# Designing a nanobody against a HEAT repeat protein

A tyrosine, able both to make nonpolar contacts and to hydrogen-bond, stands out among the helices and loops of this binding site. The target is a HEAT repeat domain-containing protein from Zooshikellaceae, or possibly one domain of it, and the binder is a 113-residue nanobody.

Target sequence: MPSSIEQKLNNWDGKSTDTISSIYNQYVNSKVFIPTLVTLTKSTQLQKGATWLLKKYCENALKLSDNHIVEIYQNTCSLTSWEAKLHILQCIPYMPIKHVSVKAVEIFLRQCLSERNKFVRAWAYHGFYELATQHPTFQQEVKAFFEMALRDEPASVKARIRNILKQPEAKWLKQ

Starting nanobody: DVQLQASGGGSVQAGGSLRLSCVASQNVARFFDMGWYRQVPGSQRERVALIRPGGTKYAGSVEGRFTISRDNAKNSIYLQMNNLKPEDSAVYYCRAWRDDLYWGQGTQVTVSS

Computed backbone of the complex, before any changes:
């Protein structure tokens, strides 16, 4: 049975920020908001809108439960839309990567690093920074990825990487 | 175009307490991380405390004595500093990171023995 959120996302044109912001404002305090969105990340048709709403939730300082974070990471294998991938990549800084999620996140990030869309690649590098910061066994490989990216990637991707390199916590990238 | 205003420094005797505040011009919850750093003349800034969605981190020298916290309603982070020691004397800076790295103006902390 489709939820009110699902019905509203079905009617969204995929473009209007006013419309999808209105959906956010109407449902953000509902107890079923996050569980519904997490389920809808698996929908090819609705994942663009569902991931947009998840990103907005994170950016408004609202906390995802550990169980929902794990489920979002597990569901990344279902993402086909570059916009949906980008939205989830942009959520990673707000979503701790527990050990159970490491494999799913690594697979997702490697997939995104091969995307044609440069914004997806830029945020995939940022995702690898988050992964390696939390799980140091990745640090040598991610350092190599950053070195190659600074030679070979477009200016907008390099700018994301240089922003990361300004972090005092990113010392391991510069060793 | 993010502005951070640090305040709450001052002089205190060893064993005393101070509370530092940092008010942001934007919603503090949007930052990937925020933190407090300190610097003595002739040294590099060192991390004192960091707050991010995954939790908090502290320098070993302040753990158990200092507490970082965030108040989204006031667009602020705080550093509660207890049991202060002379080696805690420094200029303290707040920092935020998202699309760029932003530093506040320093606030001086002086701990006398």
């Amino acid at each position: 049975m489709p939820s009110s959120i699902e019905q509203k996302l079905n009617n969204w044109d995929g473009k209007s920020t006013d419309t999808i912001s209105s959906i956010y404002n109407q449902y953000v305090n509902s107890k079923v908001f996050i569980p519904t969105l997490v389920t809808l990340t698996k929908s090819t048709q609705l994942q663009k809108g569902a991931t947009w709403l998840l990103k907005k939730y994170c950016e408004n300082a609202l906390k995802l439960s550990d169980n929902h974070i794990v489920e979002i990471y597990q569901n990344t294998c279902s993402l086909t839309s570059w916009e949906a991938k980008l939205h989830i990549l942009q959520c990673i800084p707000y979503m701790p990567i527990k050990h159970v999620s490491v494999k799913a996140v690594e697979i997702f990030l490697r997939q995104c690093l091969s995307e044609r869309n440069k914004f997806v690649r830029a945020w995939a590098y940022h995702g690898f920074y988050e992964l390696a910061t939390q799980h140091p066994t990745f640090q040598q490989e991610v350092k190599a990825f950053f070195e190659m990216a600074l030679r070979d990637e477009p200016a907008s991707v390099k700018a994301r990487i240089r922003n990361i390199l300004k972090q005092p916590e990113a010392k391991w990238l510069k060793q | 175009d993010v502005q951070l205003q640090a305040s709450g420094g001052g002089s205190v005797q060893a064993g005393g307490s101070l509370r530092l505040s940092c008010v942001a011009s934007q919603n503090v919850a949007r930052f990937f991380d925020m933190g407090w750093y300190r610097q003595v003349p002739g040294s590099q800034r060192e991390r004192v405390a960091l707050i991010r969605p995954g939790g908090t981190k502290y320098a070993g020298s302040v753990e158990g004595r200092f507490t970082i916290s965030r108040d989204n309603a006031k667009n602020s982070i705080y550093l509660q500093m207890n049991n202060l020691k002379p080696e805690d004397s420094a200029v303290y800076y707040c920092r935020a990171w998202r699309d760029d790295l932003y530093w506040g103006q320093g606030t001086q902390v002086t701990v006398s023995s």

All structures and outcomes here are computed, and none has been checked by experiment. Numbering runs sequentially along each chain and follows no antibody scheme. Every change is made to the nanobody, and each round is compared with the working design, the best so far.

At the start, all three CDR loops of the binder meet that tyrosine, target Y94, while framework residues Y37 and R47 reach the target loop carrying P168 and E169.

## Round 1: R30L/D99E

In CDR1, R30 makes a backbone hydrogen bond to target Y94. In CDR3, D99 forms a salt bridge with target R160 and a backbone hydrogen bond to N163. R30L/D99E greatly weakens predicted binding. The variant has no reliable placement on the target. Glutamate keeps the charge, so its extra length may matter, but the leucine could equally be responsible.

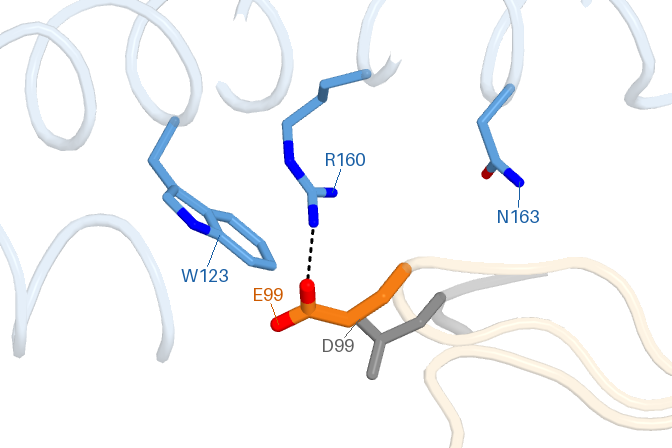
D99E near target W123, R160 and N163, with the old side chain gray, the new one orange and target residues blue. In every panel, a dashed line is a polar contact in that particular model; only those that persist from model to model count as bonds in the text.

## Round 2: R98V/L101Y

In CDR3, R98 pairs with target E59 and hydrogen-bonds to Y94, while L101 rests against target K166. R98V/L101Y is expected to weaken the complex severely. Its contacts are uncertain, but valine can supply neither of arginine's polar interactions, a plausible cost.

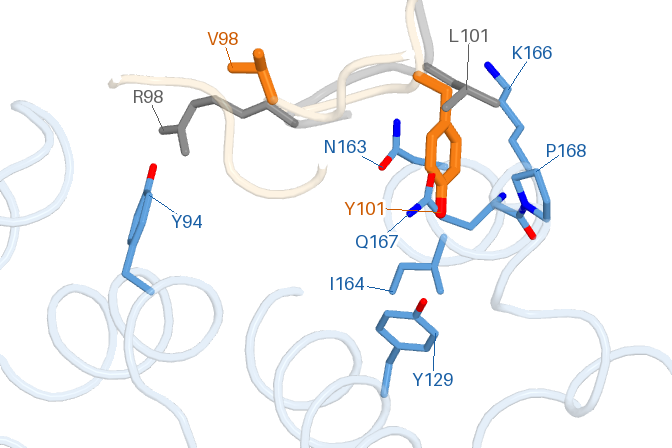
R98V/L101Y laid onto the earlier pose, near target Y94 and K166.

## Round 3: A29W/D99V

A29 in CDR1 touches target A61, and binder D99 pairs with target R160. Versus the working design, A29W/D99V is predicted to be much the weaker binder. No dependable pose emerges. Tryptophan may crowd the target loop, and valine cannot form the salt bridge.

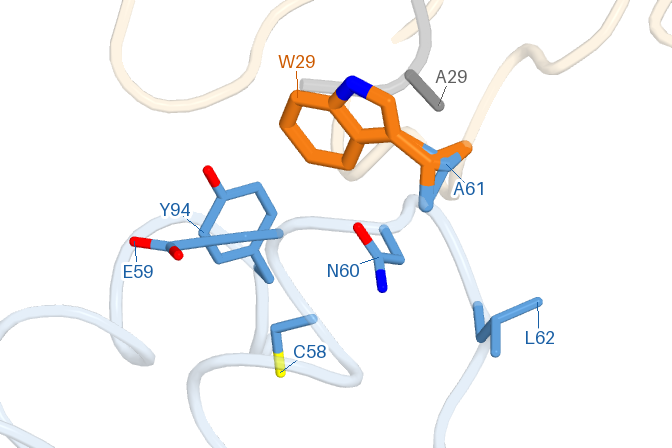
A29W beside target E59, N60, A61 and Y94.

## Round 4: F32L/D99Y

F32 in CDR1 lies against target P93, Y94, W123 and H126, and D99 again starts beside target R160. The computed outcome of F32L/D99Y is a strongly destabilized complex. With the geometry unresolved, lost aromatic contact and lost charge are both candidate causes.

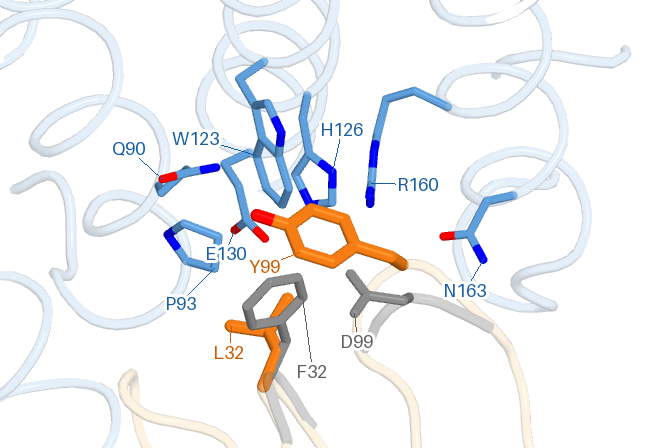
F32L/D99Y laid onto the earlier pose, near target P93, W123, H126 and R160.

## Round 5: F32L/L50V

F32L, at the same ring-rich patch, now accompanies L50V in CDR2, where leucine contacts target E169. The variant is predicted to bind far more loosely than the working design, and its position is unclear. Two losses sharing F32L cast suspicion on that change, though neither isolates it.

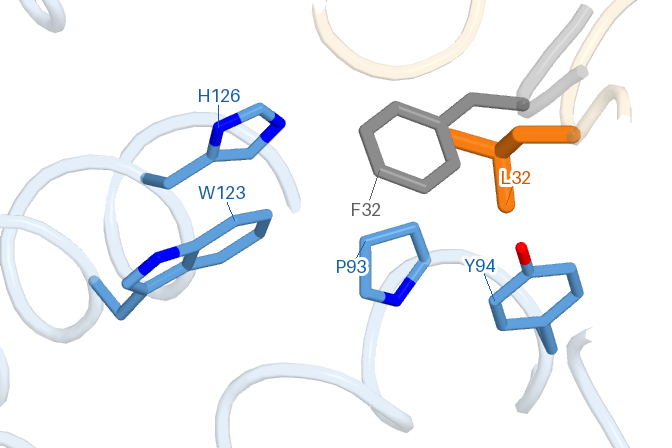
F32L among target P93, Y94, W123 and H126.

## Round 6: R30V/F32P

Both residues meet target Y94, R30 by a backbone hydrogen bond and F32 as part of its broader patch. R30V/F32P greatly improves predicted binding and becomes the working design.

V30 keeps the bond to Y94, nestles against target N60 and A61, and adds a backbone-to-backbone hydrogen bond with E59. P32 retains only target P93 and Y94. Binder P53 gains target P96 and binder D99 gains W123, while R98 loses its bridge to E59 and W97 its hydrogen bond to N163. Proline and β-branched valine both restrict the backbone, so together they may hold CDR1 in a shape that fits.

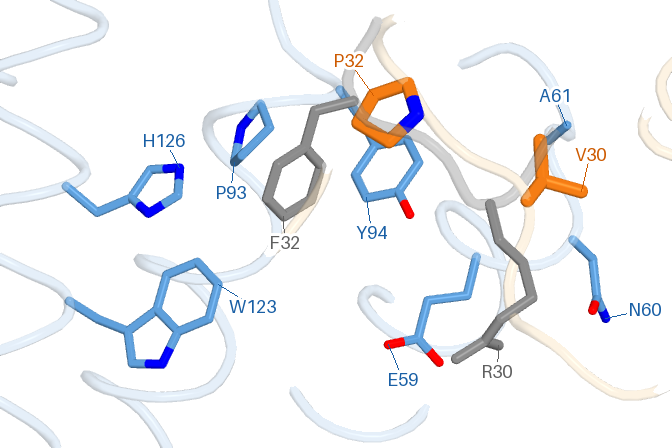
R30V/F32P with target E59, N60, A61, P93 and Y94.

## Round 7: D33N/R98L

D33 in CDR1 only grazes target Q167, and R98 now just brushes target Y94, W123 and H126. D33N/R98L is expected to weaken the complex considerably. N33 meets target P168, and L98 stays marginal. Binder Y37 loses target P168 and E169, and binder R95 loses its hydrogen bond to Q167. The two charges may support the interface indirectly.

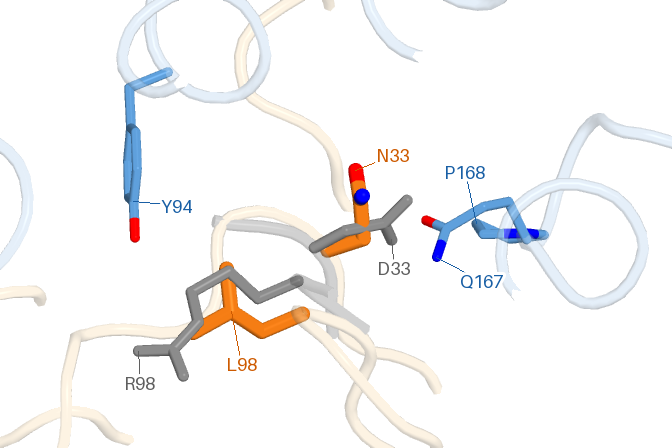
D33N/R98L with target Y94, Q167 and P168.

## Round 8: W97N/R98N

W97 in CDR3 lies against target H126, I164 and Q167, next to the lightly engaged R98. Compared with the working design, W97N/R98N is predicted to be a far weaker binder. It cannot be placed reliably, perhaps because asparagine lacks the broad surface of the indole ring.

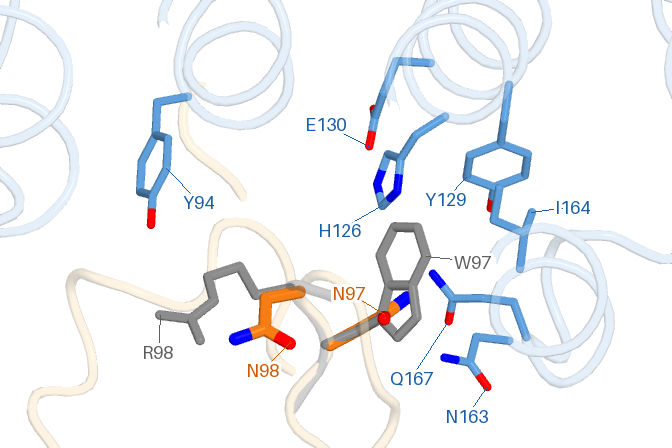
W97N/R98N laid onto the earlier pose, near target Y94, H126, I164 and Q167.

## Round 9: V30L/R52Y

V30 engages target E59, N60, A61 and Y94, whereas R52 in CDR2 skims target T133. In the prediction, V30L/R52Y sharply destabilizes the complex, leaving no trustworthy pose. Leucine at 30 also appears in round 1, and may fit this loop less well than the shorter valine, although it is never tested alone.

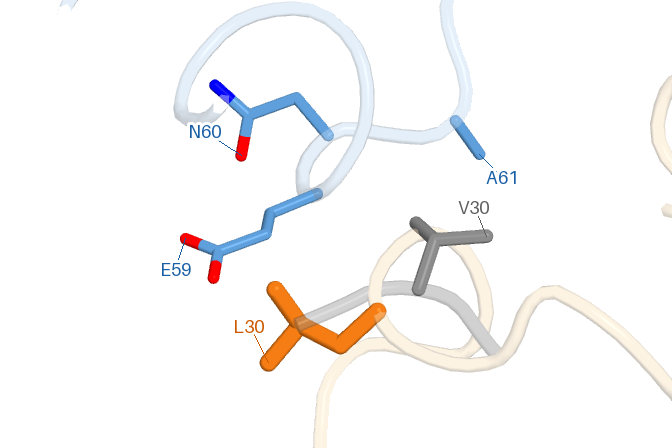
V30L beside target E59, N60 and A61.

## Round 10: L50I/P53T

In CDR2, L50 touches target E169, and P53 sits against target Y94 and P96. L50I/P53T is expected to bind much more loosely than the working design. The new contacts are unresolved. Threonine gives up proline's rigid, nonpolar ring, which plausibly suits those target rings.

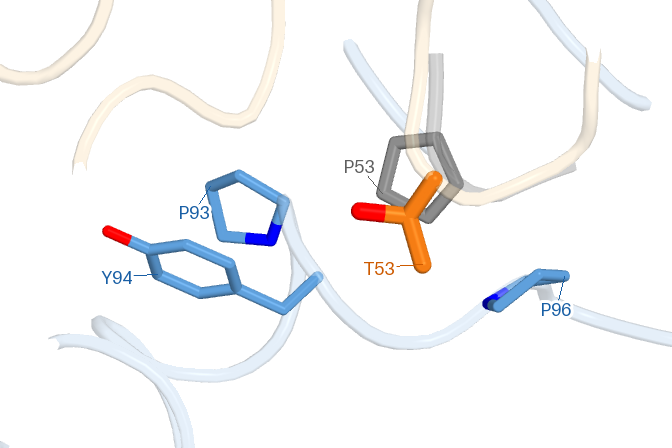
P53T with target P93, Y94 and P96.

## Round 11: L50I/R52G

L50I, beside target E169, now comes with R52G, which removes a side chain lying near target T133. The pair greatly weakens modelled binding, and no clear pose is found. Glycine may loosen CDR2, or β-branching at 50 may fit poorly, as rounds 5 and 10 also suggest.

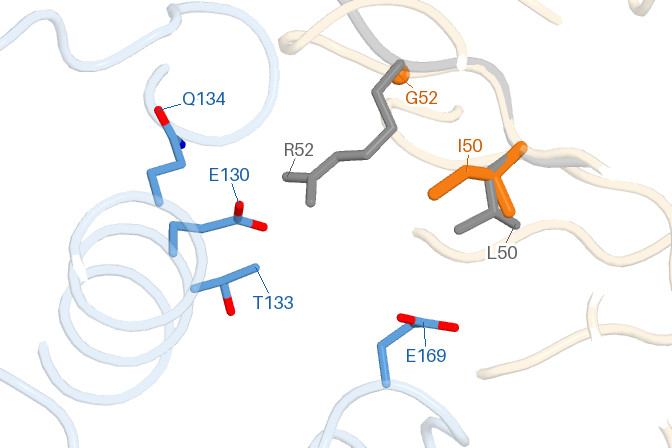
L50I/R52G laid onto the earlier pose, near target E130, T133 and E169.

## Round 12: P32N/D100G

P32 contacts target P93 and Y94, and D100 in CDR3 forms a salt bridge with target K166. P32N/D100G is expected to weaken the complex severely. Its placement is uncertain. Both changes add backbone freedom and one removes a charge, either of which could be costly.

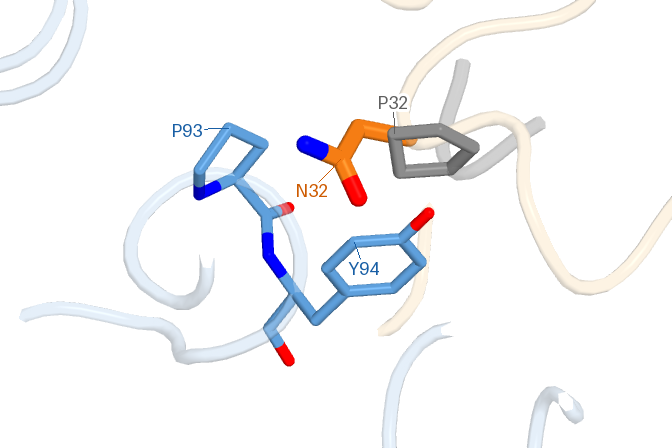
P32N laid onto the earlier pose, beside target P93 and Y94.

## Round 13: A29H/P32W

A29 now touches target E59, while P32 lies against target P93 and Y94. Versus the working design, A29H/P32W is computed to be by far the weaker binder. No convincing arrangement emerges. The larger rings may disturb the fit that CDR1 gains in round 6.

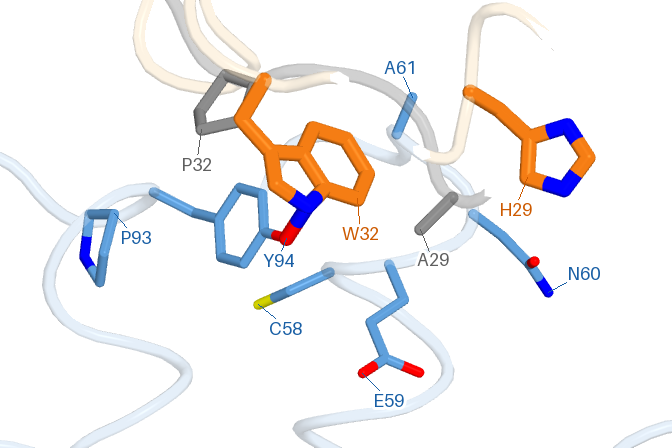
A29H/P32W with target E59, A61, P93 and Y94.

## Round 14: D33I/R52K

D33 and R52 make only glancing contact, with target Q167 and T133 respectively. The predicted outcome of D33I/R52K is a less stable complex, though the loss is smaller than the earlier ones. I33 meets target P168 and K52 bridges to E169, but binder R47 and Y37 lose their bonds to E169. The new salt bridge seems merely to displace existing interactions.

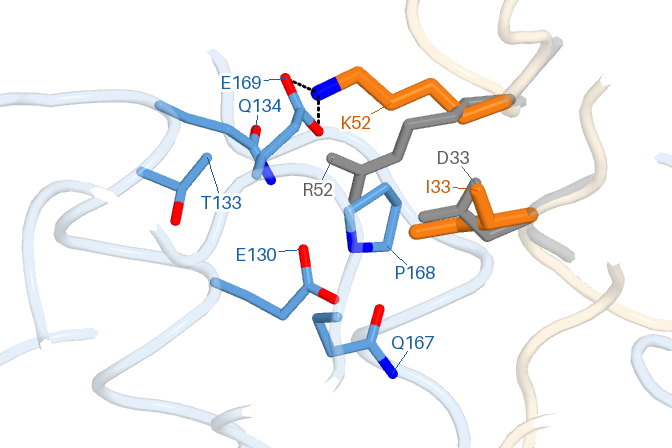
D33I/R52K with target T133, Q167, P168 and E169.

## Round 15: A29G/L101G

A29 rests on target E59, and L101 on target K166. A29G/L101G is predicted to bind more tightly than the working design, and both changes are carried forward.

G29 only brushes target C58, A61 and Y94, and G101 has no lasting contact. The pose shifts: binder D33 and R47 engage target P168 as Y37 leaves it, and V30 loses its E59 bond and A61 contact. D33 also approaches the like-charged target E130. The glycines may let the binder resettle, but the contacts do not clearly explain the gain.

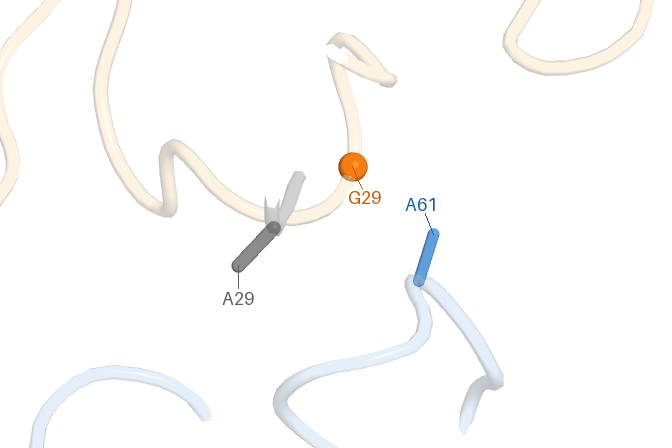
A29G near target A61, with the old binder laid onto the new pose.

## Round 16: W97Y/D99S

W97 now hydrogen-bonds to the backbone of target K166 and lies against Q167 and P168. D99 only skims target R160, N163 and Q167. W97Y/D99S greatly weakens predicted binding. Y97 contacts target H126 and Q167, S99 meets W123, and binder D33, R47 and L50 lose their hold on P168. Tryptophan's larger ring and its NH may help secure the shifted pose.

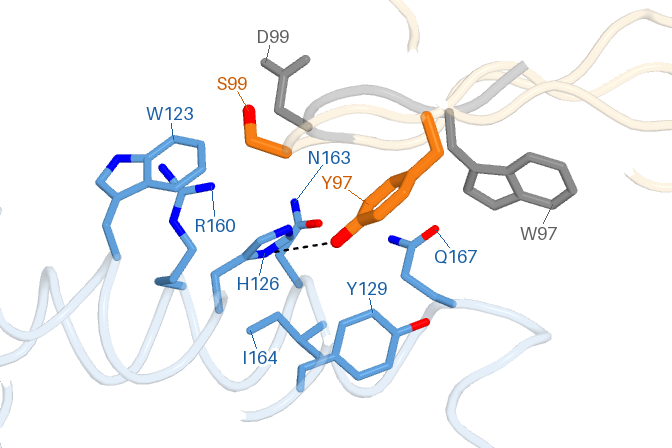
W97Y/D99S with target W123, H126, R160 and Q167.

## Round 17: L50G/D99N

L50 covers target P168 and E169, and D99 lies loosely near target R160. L50G/D99N is expected to weaken the complex greatly. In an altered pose, N99 touches target W123 and hydrogen-bonds to R160 and N163, while G50 makes no lasting contact. Those new bonds apparently cannot repay the lost leucine surface and negative charge.

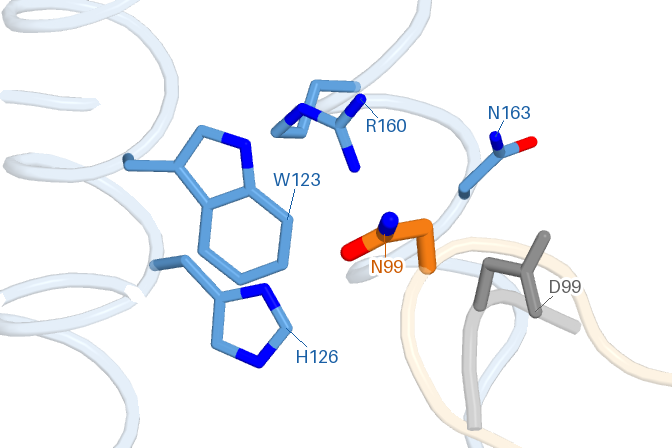
D99N with target W123, H126, R160 and N163.

## Round 18: F31M/G54A

F31 in CDR1 has no persistent target contact, and G54 in CDR2 grazes target P96. Versus the working design, F31M/G54A is predicted to be the stronger binder, and it is kept. M31 remains off the interface, A54 reaches target Q134, and V30 regains its E59 bond and A61 contact. The added methyl group may fill a small gap, though M31 could also help by reshaping CDR1.

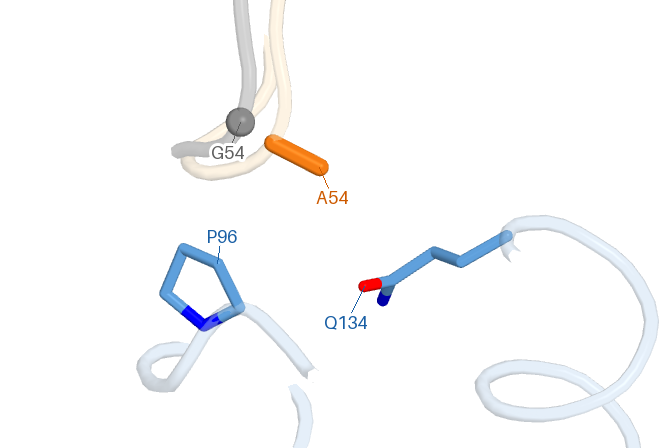
G54A with target P96 and Q134.

## The resulting design

The best design overall carries A29G/R30V/F31M/F32P/G54A/L101G. Its interface is modelled with confidence, and it is predicted to bind far better than the start.

Final sequence: DVQLQASGGGSVQAGGSLRLSCVASQNVGVMPDMGWYRQVPGSQRERVALIRPAGTKYAGSVEGRFTISRDNAKNSIYLQMNNLKPEDSAVYYCRAWRDDGYWGQGTQVTVSS

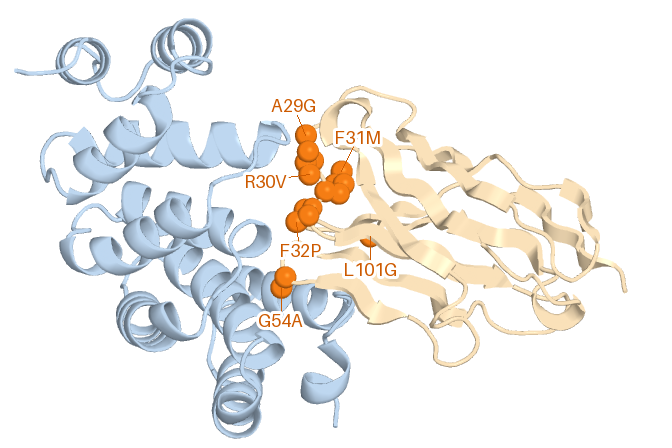
The whole final complex, with the target pale blue, the binder pale orange and side chains that differ from the start as orange spheres.

## What this target wants from a binder

Because the changes come in pairs, each preference for a single position is an inference.

Around target Y94, the predictions favor compact, conformationally restricted side chains. Binder V30 lies along target E59 and A61, P32 against P93 and Y94, and P53 against Y94 and P96. Small residues suit the edges, with glycine at binder position 29 and alanine at 54.

At the target stretch from K166 to E169, they favor large nonpolar side chains, binder W97 and L50, alongside positive charges. Binder R47 and K57 pair with target E169, and nearby R52 pairs with target E130. Opposite target R160 they favor aspartate at 99, since every variant replacing it fares far worse.

The predictions argue against bulky rings at binder position 29, leucine at 30, replacing either proline, β-branched residues or glycine at 50, and shrinking W97. They also discourage replacing D33, R52, R98 or D100, even where a contact looks slight, because a newly gained contact can cost others elsewhere.